# Side-chain swaps in a nanobody against a NUDIX domain protein

The target was a NUDIX domain-containing protein from a Clostridiaceae bacterium, possibly just one domain of it: MLQQNCAGGIVFYKKQVLLTQNEKNEWSFPKGRIRGDRTPEQTALDSVLSDTGVNGEILNMAGTTSYEFFSIGRQCPVRNHVIWYTMLSHSDETDAADLHGVVRAVFFDFKEAIKQVTYSQDKSILMMAWQQFTE

The starting binder was a nanobody, numbered here sequentially along its chain: EVQLVESGGGLVQAGGSLRLSCVASGITISDDLLAWYRQPPGNERDWVATIIDEIIIYADSVKGRFTVSRDNAKNTLYLQMNSLEPEDTATYYCWDFDDNIWGQGTLVTVSS

This is the structural model for those sequences.
């Protein structure tokens, strides 16, 4: 099993949460792979910006999620590990990056975001990020 | 006007079970996002579980041991806690998203 390390941002604007939709119509948070010379924090900020056009400001580390998938290109199981940062945005304007497989980037009201995120672990990390965002 | 009142806390031995209740008034819980939090002695408040519609989510530390349910007729949210550990010792709070209202809390003490 191969390990893949990522970092991403759970971005709030008022009581709204930035979600990204991929080509499979799955909703999640913007994230990217951690390259060897970048920190998880810088990776998260860069990925939020490049995927969605949003300038985030890190408030705290929210936690981590992990999931496994079978990589067809690598012909093996991959464990994807994501470090999540709670972030603030001063704007709800977005610009989804088609090149990165981001079909949509949208700020949802928090209650709707909890329902919209596709995976159970993402719902859990969103609750943890909300706690940090409100204190 | 809006109130949440927790009950059911107490002293229990490790491995034991408790059921907490949160009775709501001034709101209808079936349409709300509700959560359980806990505050261990001398520590910050931690998220435990959330219910919205048919969706229930749990913190990793309680998954498989705790179960959330609600009784809409009684306007009551429940937390069934099984296989309790000393680390579960905390004041447990019910929280309502729409009005940002907390209950007074109910103390759970798990002895080893």
């Amino acid at each position: 099993m191969l390990q893949q390390n990522c970092a991403g941002g759970i971005v709030f604007y008022k009581k709204q949460v930035l979600l990204t939709q991929n080509e499979k119509n799955e909703w999640s948070f913007p994230k990217g792979r951690i390259r060897g010379d970048r920190t998880p924090e810088q990776t998260a900020l860069d990925s939020v910006l490049s995927d969605t056009g949003v300038n985030g400001e890190i408030l705290n580390m929210a936690g981590t999620t992990s999931y496994e998938f079978f990589s067809i290109g690598r012909q093996c199981p991959v464990r994807n590990h994501v470090i999540w940062y709670t972030m603030l945005s001063h704007s709800d304007e977005t610009d989804a990056a088609d090149l990165h497989g981001v079909v949509r980037a949208v700020f949802f009201d928090f209650k709707e975001a909890i329902k919209q995120v596709t995976y159970s672990q993402d719902k859990s990390i969103l609750m943890m990020a909300w706690q940090q965002f409100t204190e | 006007e809006v109130q949440l009142v927790e009950s059911g806390g107490g002293l229990v031995q490790a491995g034991g079970s408790l059921r907490l209740s949160c009775v709501a008034s001034g709101i209808t819980i079936s349409d709300d996002l509700l959560a359980w939090y806990r505050q261990p002695p001398g520590n910050e408040r931690d998220w435990v579980a959330t219910i919205i519609d048919e969706i229930i989510i749990y913190a990793d530390s309680v998954k498989g041991r705790f179960t959330v349910s609600r009784d809409n007729a009684k306007n009551t949210l429940y937390l069934q806690m099984n296989s309790l550990e000393p680390e579960d010792t905390a004041t447990y709070y019910c929280w309502d998203f729409d009005d940002n209202i907390w209950g007074q809390g109910t103390l759970v003490t798990v002895s080893s």

The site was mostly helical, mixing the target's nonpolar Phe110, Met127 and Trp130 with its positively charged Lys111, Lys115 and Lys123. The nanobody met it with its binding loops (CDR1, CDR2 and CDR3) and part of its framework. All structures and binding effects were computed, and none was checked by experiment.

## 1. Aspartate 32 to glutamine

Predicted binding stayed put with this swap. Both side chains, in CDR1, only grazed the target's Lys111. The binder's Asp31 gained a backbone hydrogen bond to that lysine and its Asp98 packed against it, without evident benefit.

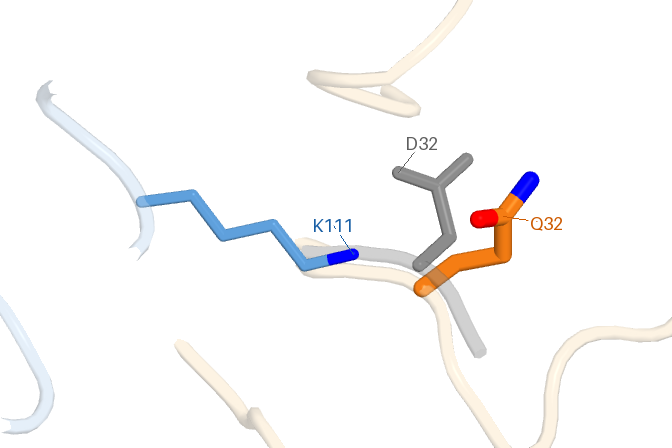
Aspartate 32 to glutamine, with the old side chain gray, the new one orange and the target's Lys111 blue. Only one of the repeated predictions is pictured each time, with dashes for its possible hydrogen bonds; some don't hold up in repeat predictions, and the text doesn't count them.

## 2. Aspartate 31 to asparagine

For modelled binding, this swap was inconsequential. In CDR1, a glancing contact with the target's Lys111 became a backbone hydrogen bond. The negative charge here seemed dispensable.

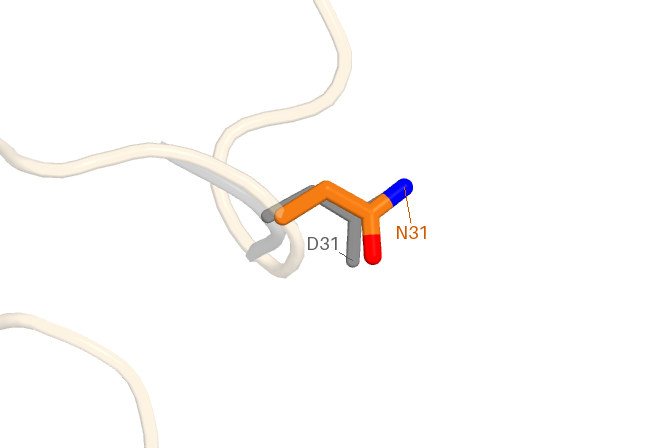
Aspartate 31 to asparagine, with no target residue close enough to draw.

## 3. Isoleucine 52 to tyrosine

Predicted affinity was unaltered. Like isoleucine, the ring packed against the target's Lys111 and Lys115, whose long hydrocarbon stems can suit either side chain. Its CDR2 neighbours added packing on the target's Ile114 and Lys115, to no clear advantage.

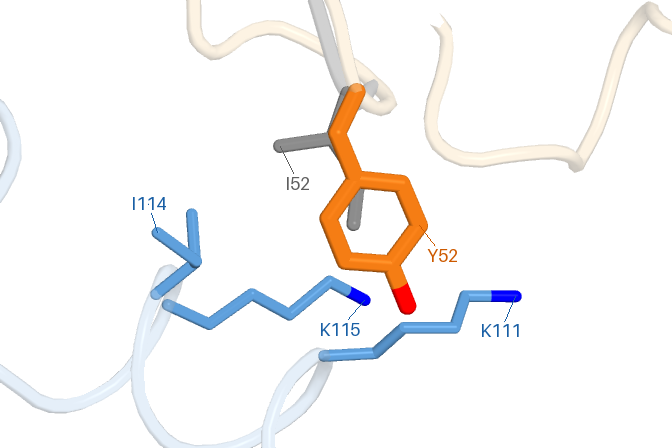
Isoleucine 52 to tyrosine, beside the target's Lys111, Ile114 and Lys115.

## 4. Isoleucine 52 to glutamate and aspartate 98 to tyrosine

These swaps were predicted to make a far looser binder, and no reliable complex emerged. Glutamate put a charge where isoleucine had packed on the target's lysines, while tyrosine removed CDR3's salt bridge to the target's Lys111. Either could have been responsible.

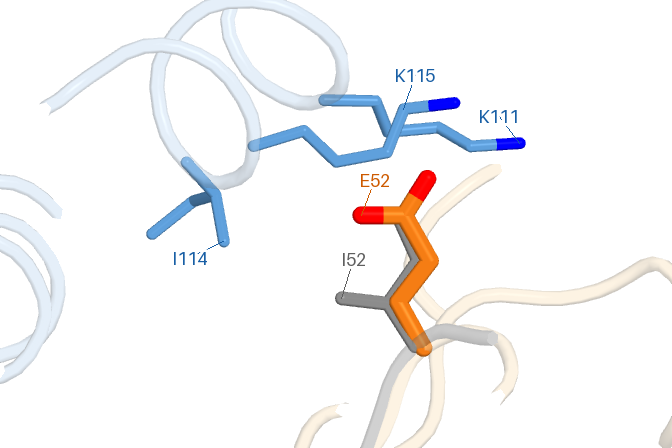
Isoleucine 52 to glutamate, laid onto the earlier pose near the target's Lys111, Ile114 and Lys115.

## 5. Threonine 50 to arginine and isoleucine 55 to methionine

Predicted binding fell sharply, leaving the docking uncertain. In CDR2, Thr50 had rested on the target's Met127, and Ile55 on the target's Lys115 and Lys123. A long, positive arginine may have suited this lysine-flanked spot poorly, though its effect could not be separated from methionine's.

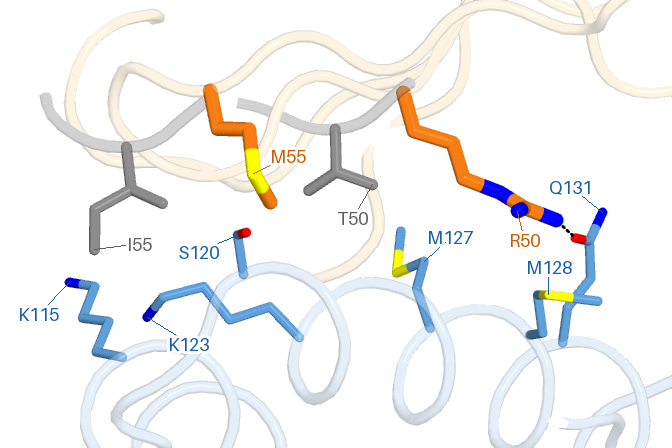
Threonine 50 to arginine and isoleucine 55 to methionine, near the target's Lys115, Lys123 and Met127.

## 6. Threonine 50 to valine

This swap was harmful to modelled binding. Valine, about threonine's size, still packed on the target's Met127. In the framework, Tyr37 lost its packing on the target's Gln131 while Asp46 gained a hydrogen bond to it. Threonine's hydroxyl may have mattered, but the contacts did not show how.

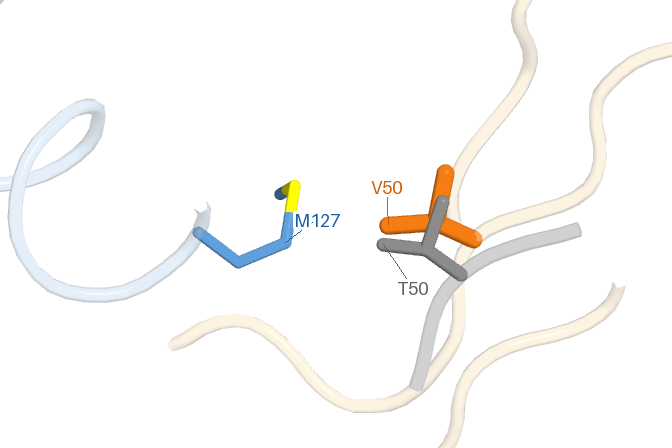
Threonine 50 to valine, against the target's Met127.

## 7. Aspartate 31 to glycine and aspartate 32 to histidine

Predicted affinity improved, and both swaps entered the working design. Gly31 made a backbone hydrogen bond to the target's Lys111, which His32 only brushed. The binder's Asp98 gained packing on that lysine, while its Leu33 lost the target's Phe110.

The same gains had brought no benefit in variant 1, so they did not explain this result. CDR1 may have settled more comfortably, but neither swap could be credited alone.

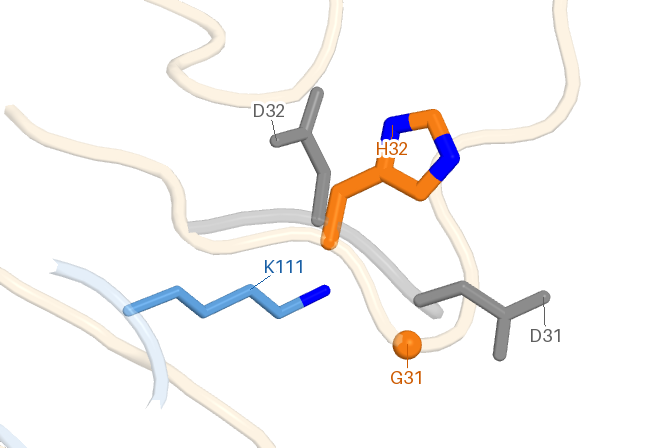
Aspartate 31 to glycine and aspartate 32 to histidine, near the target's Lys111.

## 8. Asparagine 100 to aspartate

The predicted result was neither a tighter nor a looser binder. This CDR3 position made no lasting contact before or after, so the added charge apparently found no partner.

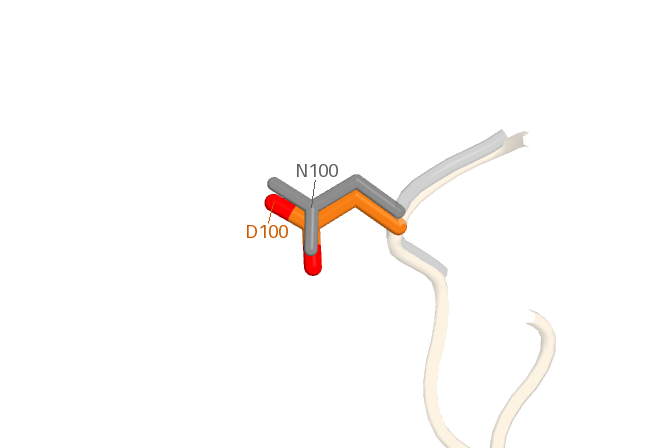
Asparagine 100 to aspartate, with no target residue within drawing range.

## 9. Isoleucine 55 to phenylalanine and phenylalanine 97 to arginine

Computed binding dropped steeply, with no trustworthy pose. In CDR3, Phe97 had nestled against the target's Phe110, Lys111 and Trp130. Arginine plausibly spoiled that aromatic packing and repelled the lysine, although the bulkier residue 55 may have contributed.

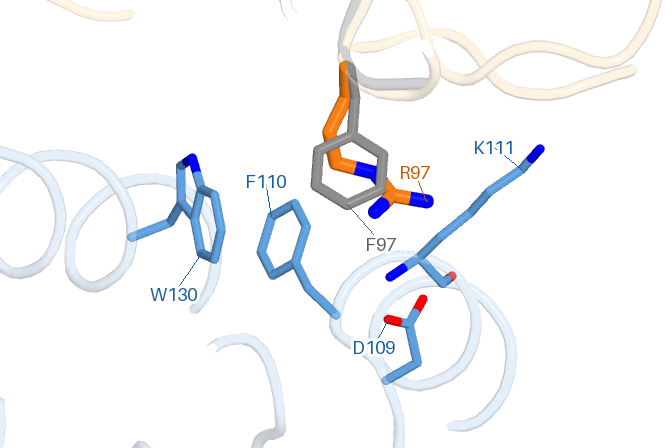
Phenylalanine 97 to arginine, laid onto the earlier pose beside the target's Asp109, Phe110, Lys111 and Trp130.

## 10. Isoleucine 57 to glycine and tyrosine 58 to serine

These CDR2 swaps were very harmful to predicted binding. Ile57 had packed on the target's Lys123 and Ser124, whereas glycine made no stable contact. Residue 58 went from grazing that serine to a backbone hydrogen bond with it, but the binder's Trp47 lost its backbone bond to the target's Gln131. Shrinking both side chains probably cost packing and loosened the loop.

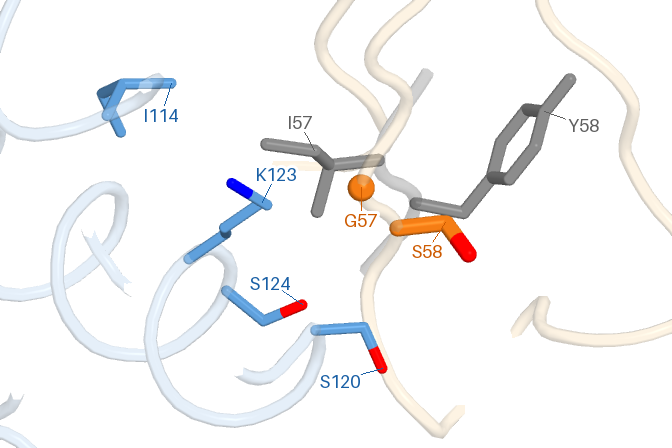
Isoleucine 57 to glycine and tyrosine 58 to serine, near the target's Lys123 and Ser124.

## 11. Leucine 33 to tyrosine and threonine 50 to methionine

Predicted affinity was severely compromised. Tyr33 kept leucine's CDR1 packing on the target's Lys111 and Ile114, and Met50 reached beyond the target's Met127 to Lys123 and Ser124. However, the binder shifted, its Gly31 and Arg45 losing backbone hydrogen bonds to the target's Lys111 and Gln131, respectively. The combined bulk may have forced a poorer fit despite new packing.

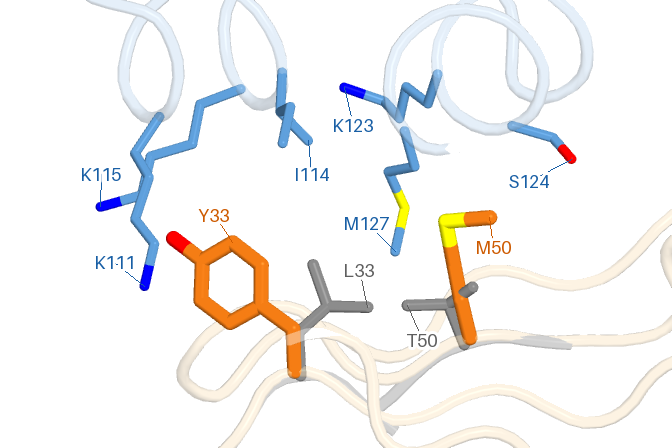
Leucine 33 to tyrosine and threonine 50 to methionine, with the old binder laid onto the new pose near the target's Lys111, Ile114 and Met127.

## 12. Glutamate 54 to aspartate

This swap was expected to leave the binder about as tight as the working design. Neither acid engaged the target consistently from this CDR2 position, so length probably mattered little.

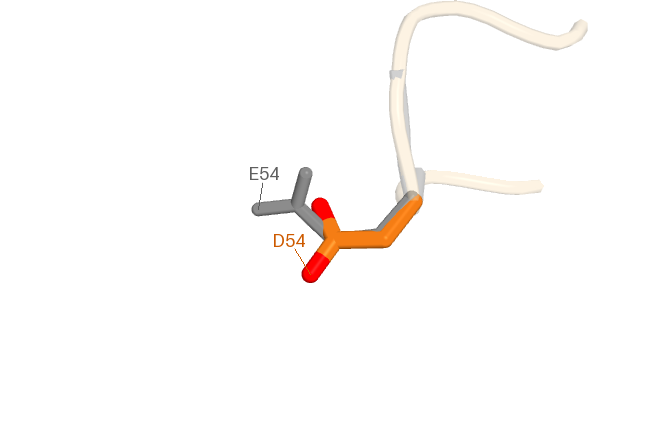
Glutamate 54 to aspartate, with no target residue near enough to show.

## 13. Aspartate 53 to glutamate

Modelled binding held steady. Both acids formed a salt bridge from CDR2 to the target's Lys115, whose flexibility presumably absorbed the extra length.

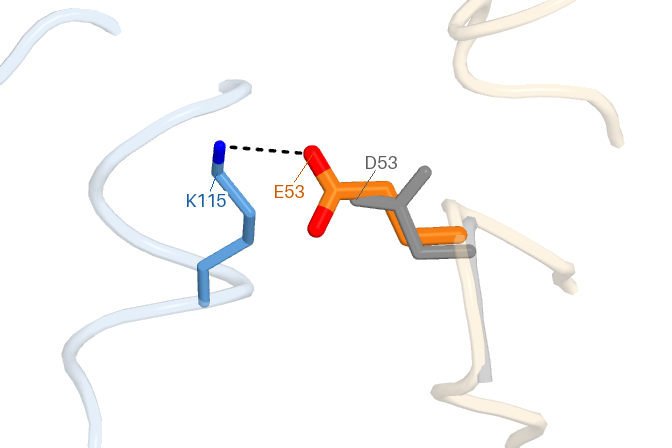
Aspartate 53 to glutamate, beside the target's Lys115.

## 14. Isoleucine 55 to tyrosine

For predicted binding, this swap made little difference. Tyrosine kept the packing on the target's Lys115 and traded packing on the target's Lys123 for a hydrogen bond. The binder's Tyr37 and Asp60 gained hydrogen bonds, while its Arg45 and Trp47 lost theirs to the target's Gln131. Gains and losses may have cancelled.

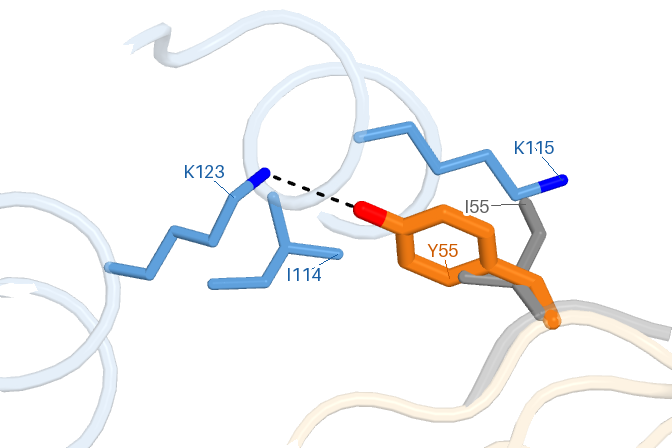
Isoleucine 55 to tyrosine, with the old binder laid onto the new pose beside the target's Ile114, Lys115 and Lys123.

## 15. Phenylalanine 97 to leucine and aspartate 98 to asparagine

Computed affinity was compromised. The binder moved, and Leu97 lay on the target's Met127 instead of its Phe110, Lys111 and Trp130. Neutral Asn98 kept neither the salt bridge nor the packing with the target's Lys111. Losing ring and charge together probably unmoored CDR3, though their shares remained unknown.

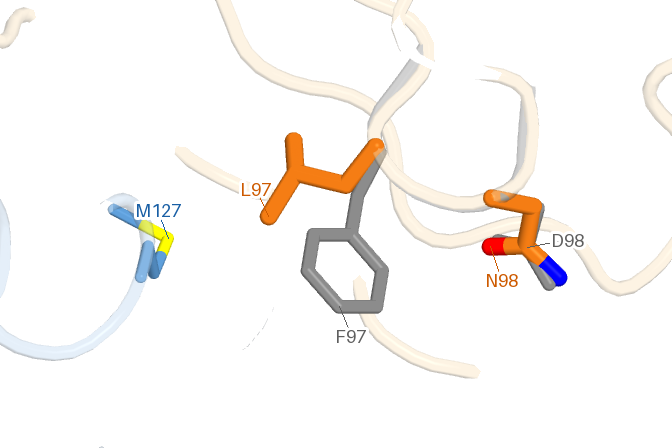
Phenylalanine 97 to leucine and aspartate 98 to asparagine, with the old binder laid onto the new pose near the target's Met127.

## 16. Phenylalanine 97 to tyrosine

This swap was predicted to make a tighter binder and joined the working design. The ring still packed on the target's Phe110, Lys111 and Trp130, and the residue now hydrogen-bonded to the target's Asp109. Adding a hydroxyl while preserving the aromatic fit likely explained the gain, although the binder's Tyr37 lost its packing on the target's Gln131.

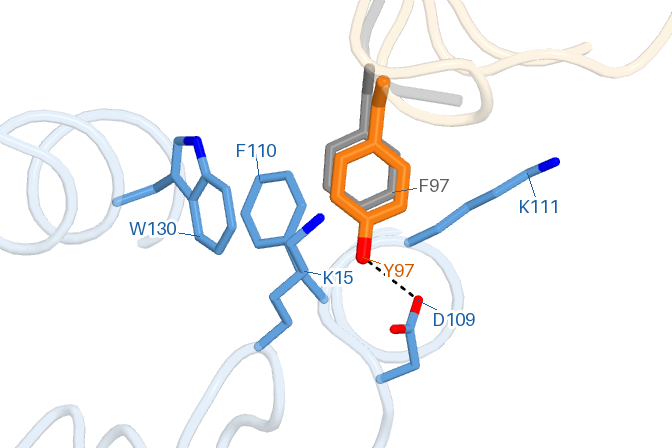
Phenylalanine 97 to tyrosine, among the target's Lys15, Asp109, Phe110, Lys111 and Trp130.

## 17. Tyrosine 58 to phenylalanine

Predicted binding stayed level. Either ring only skimmed the target's Ser124, suggesting that this hydroxyl did little at the interface.

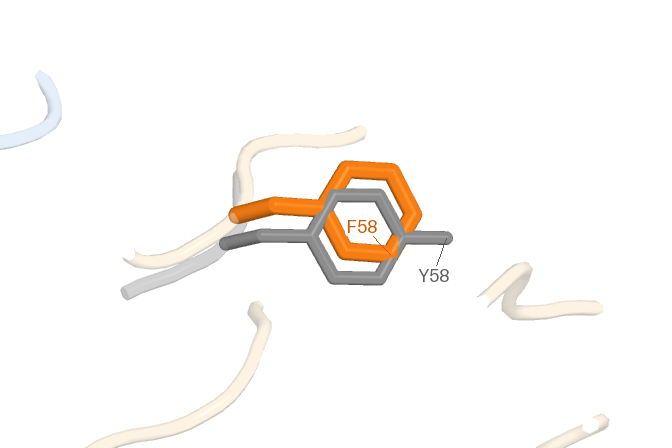
Tyrosine 58 to phenylalanine, with no target residue close enough to appear.

## The final design

The best design came from variant 16. It carried Gly31, His32 and Tyr97, had a confidently modelled interface, and was predicted to bind better than the start.

Its sequence was: EVQLVESGGGLVQAGGSLRLSCVASGITISGHLLAWYRQPPGNERDWVATIIDEIIIYADSVKGRFTVSRDNAKNTLYLQMNSLEPEDTATYYCWDYDDNIWGQGTLVTVSS

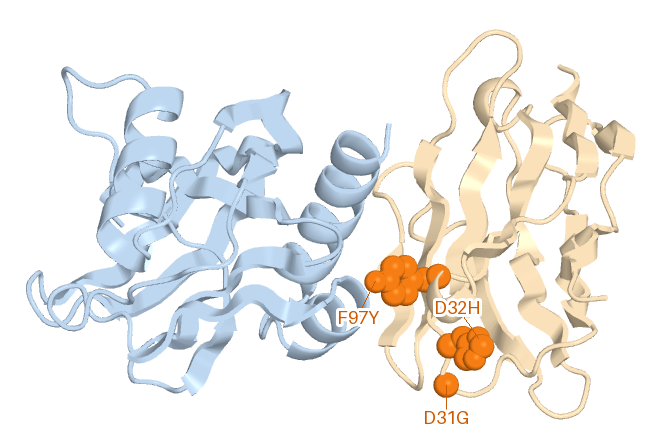
The final complex, with the target pale blue, the binder pale orange and side chains that differ from the start as orange spheres.

## What this target wants from a binder

The predictions favored an aromatic ring at binder position 97 against the target's Phe110, Lys111 and Trp130, ideally tyrosine, which also reached the target's Asp109. The best design kept acids at 53 and 98 to pair with the target's Lys115 and Lys111, and either acid served at 53. In CDR1, glycine 31 with histidine 32 was preferred, for unclear reasons.

Packing came from the binder's Leu33, Ile52, Ile55 and Ile57 along the target's lysines and Ile114, with tyrosine tolerated at 52 or 55. The binder's Trp47 covered the target's Ser124, Met127 and Met128, and its Trp95 met the target's Trp130. At position 50, against the target's Met127, threonine was favored over even the similarly sized valine.

The predictions argued against long side chains at 50, charges at 52 or 97, losing the ring at 97 or the acid at 98, and shrinking 57 and 58, though all these warnings came from paired swaps. Conservative changes at 54, 58 and 100, which had little or no target contact, offered no predicted gain.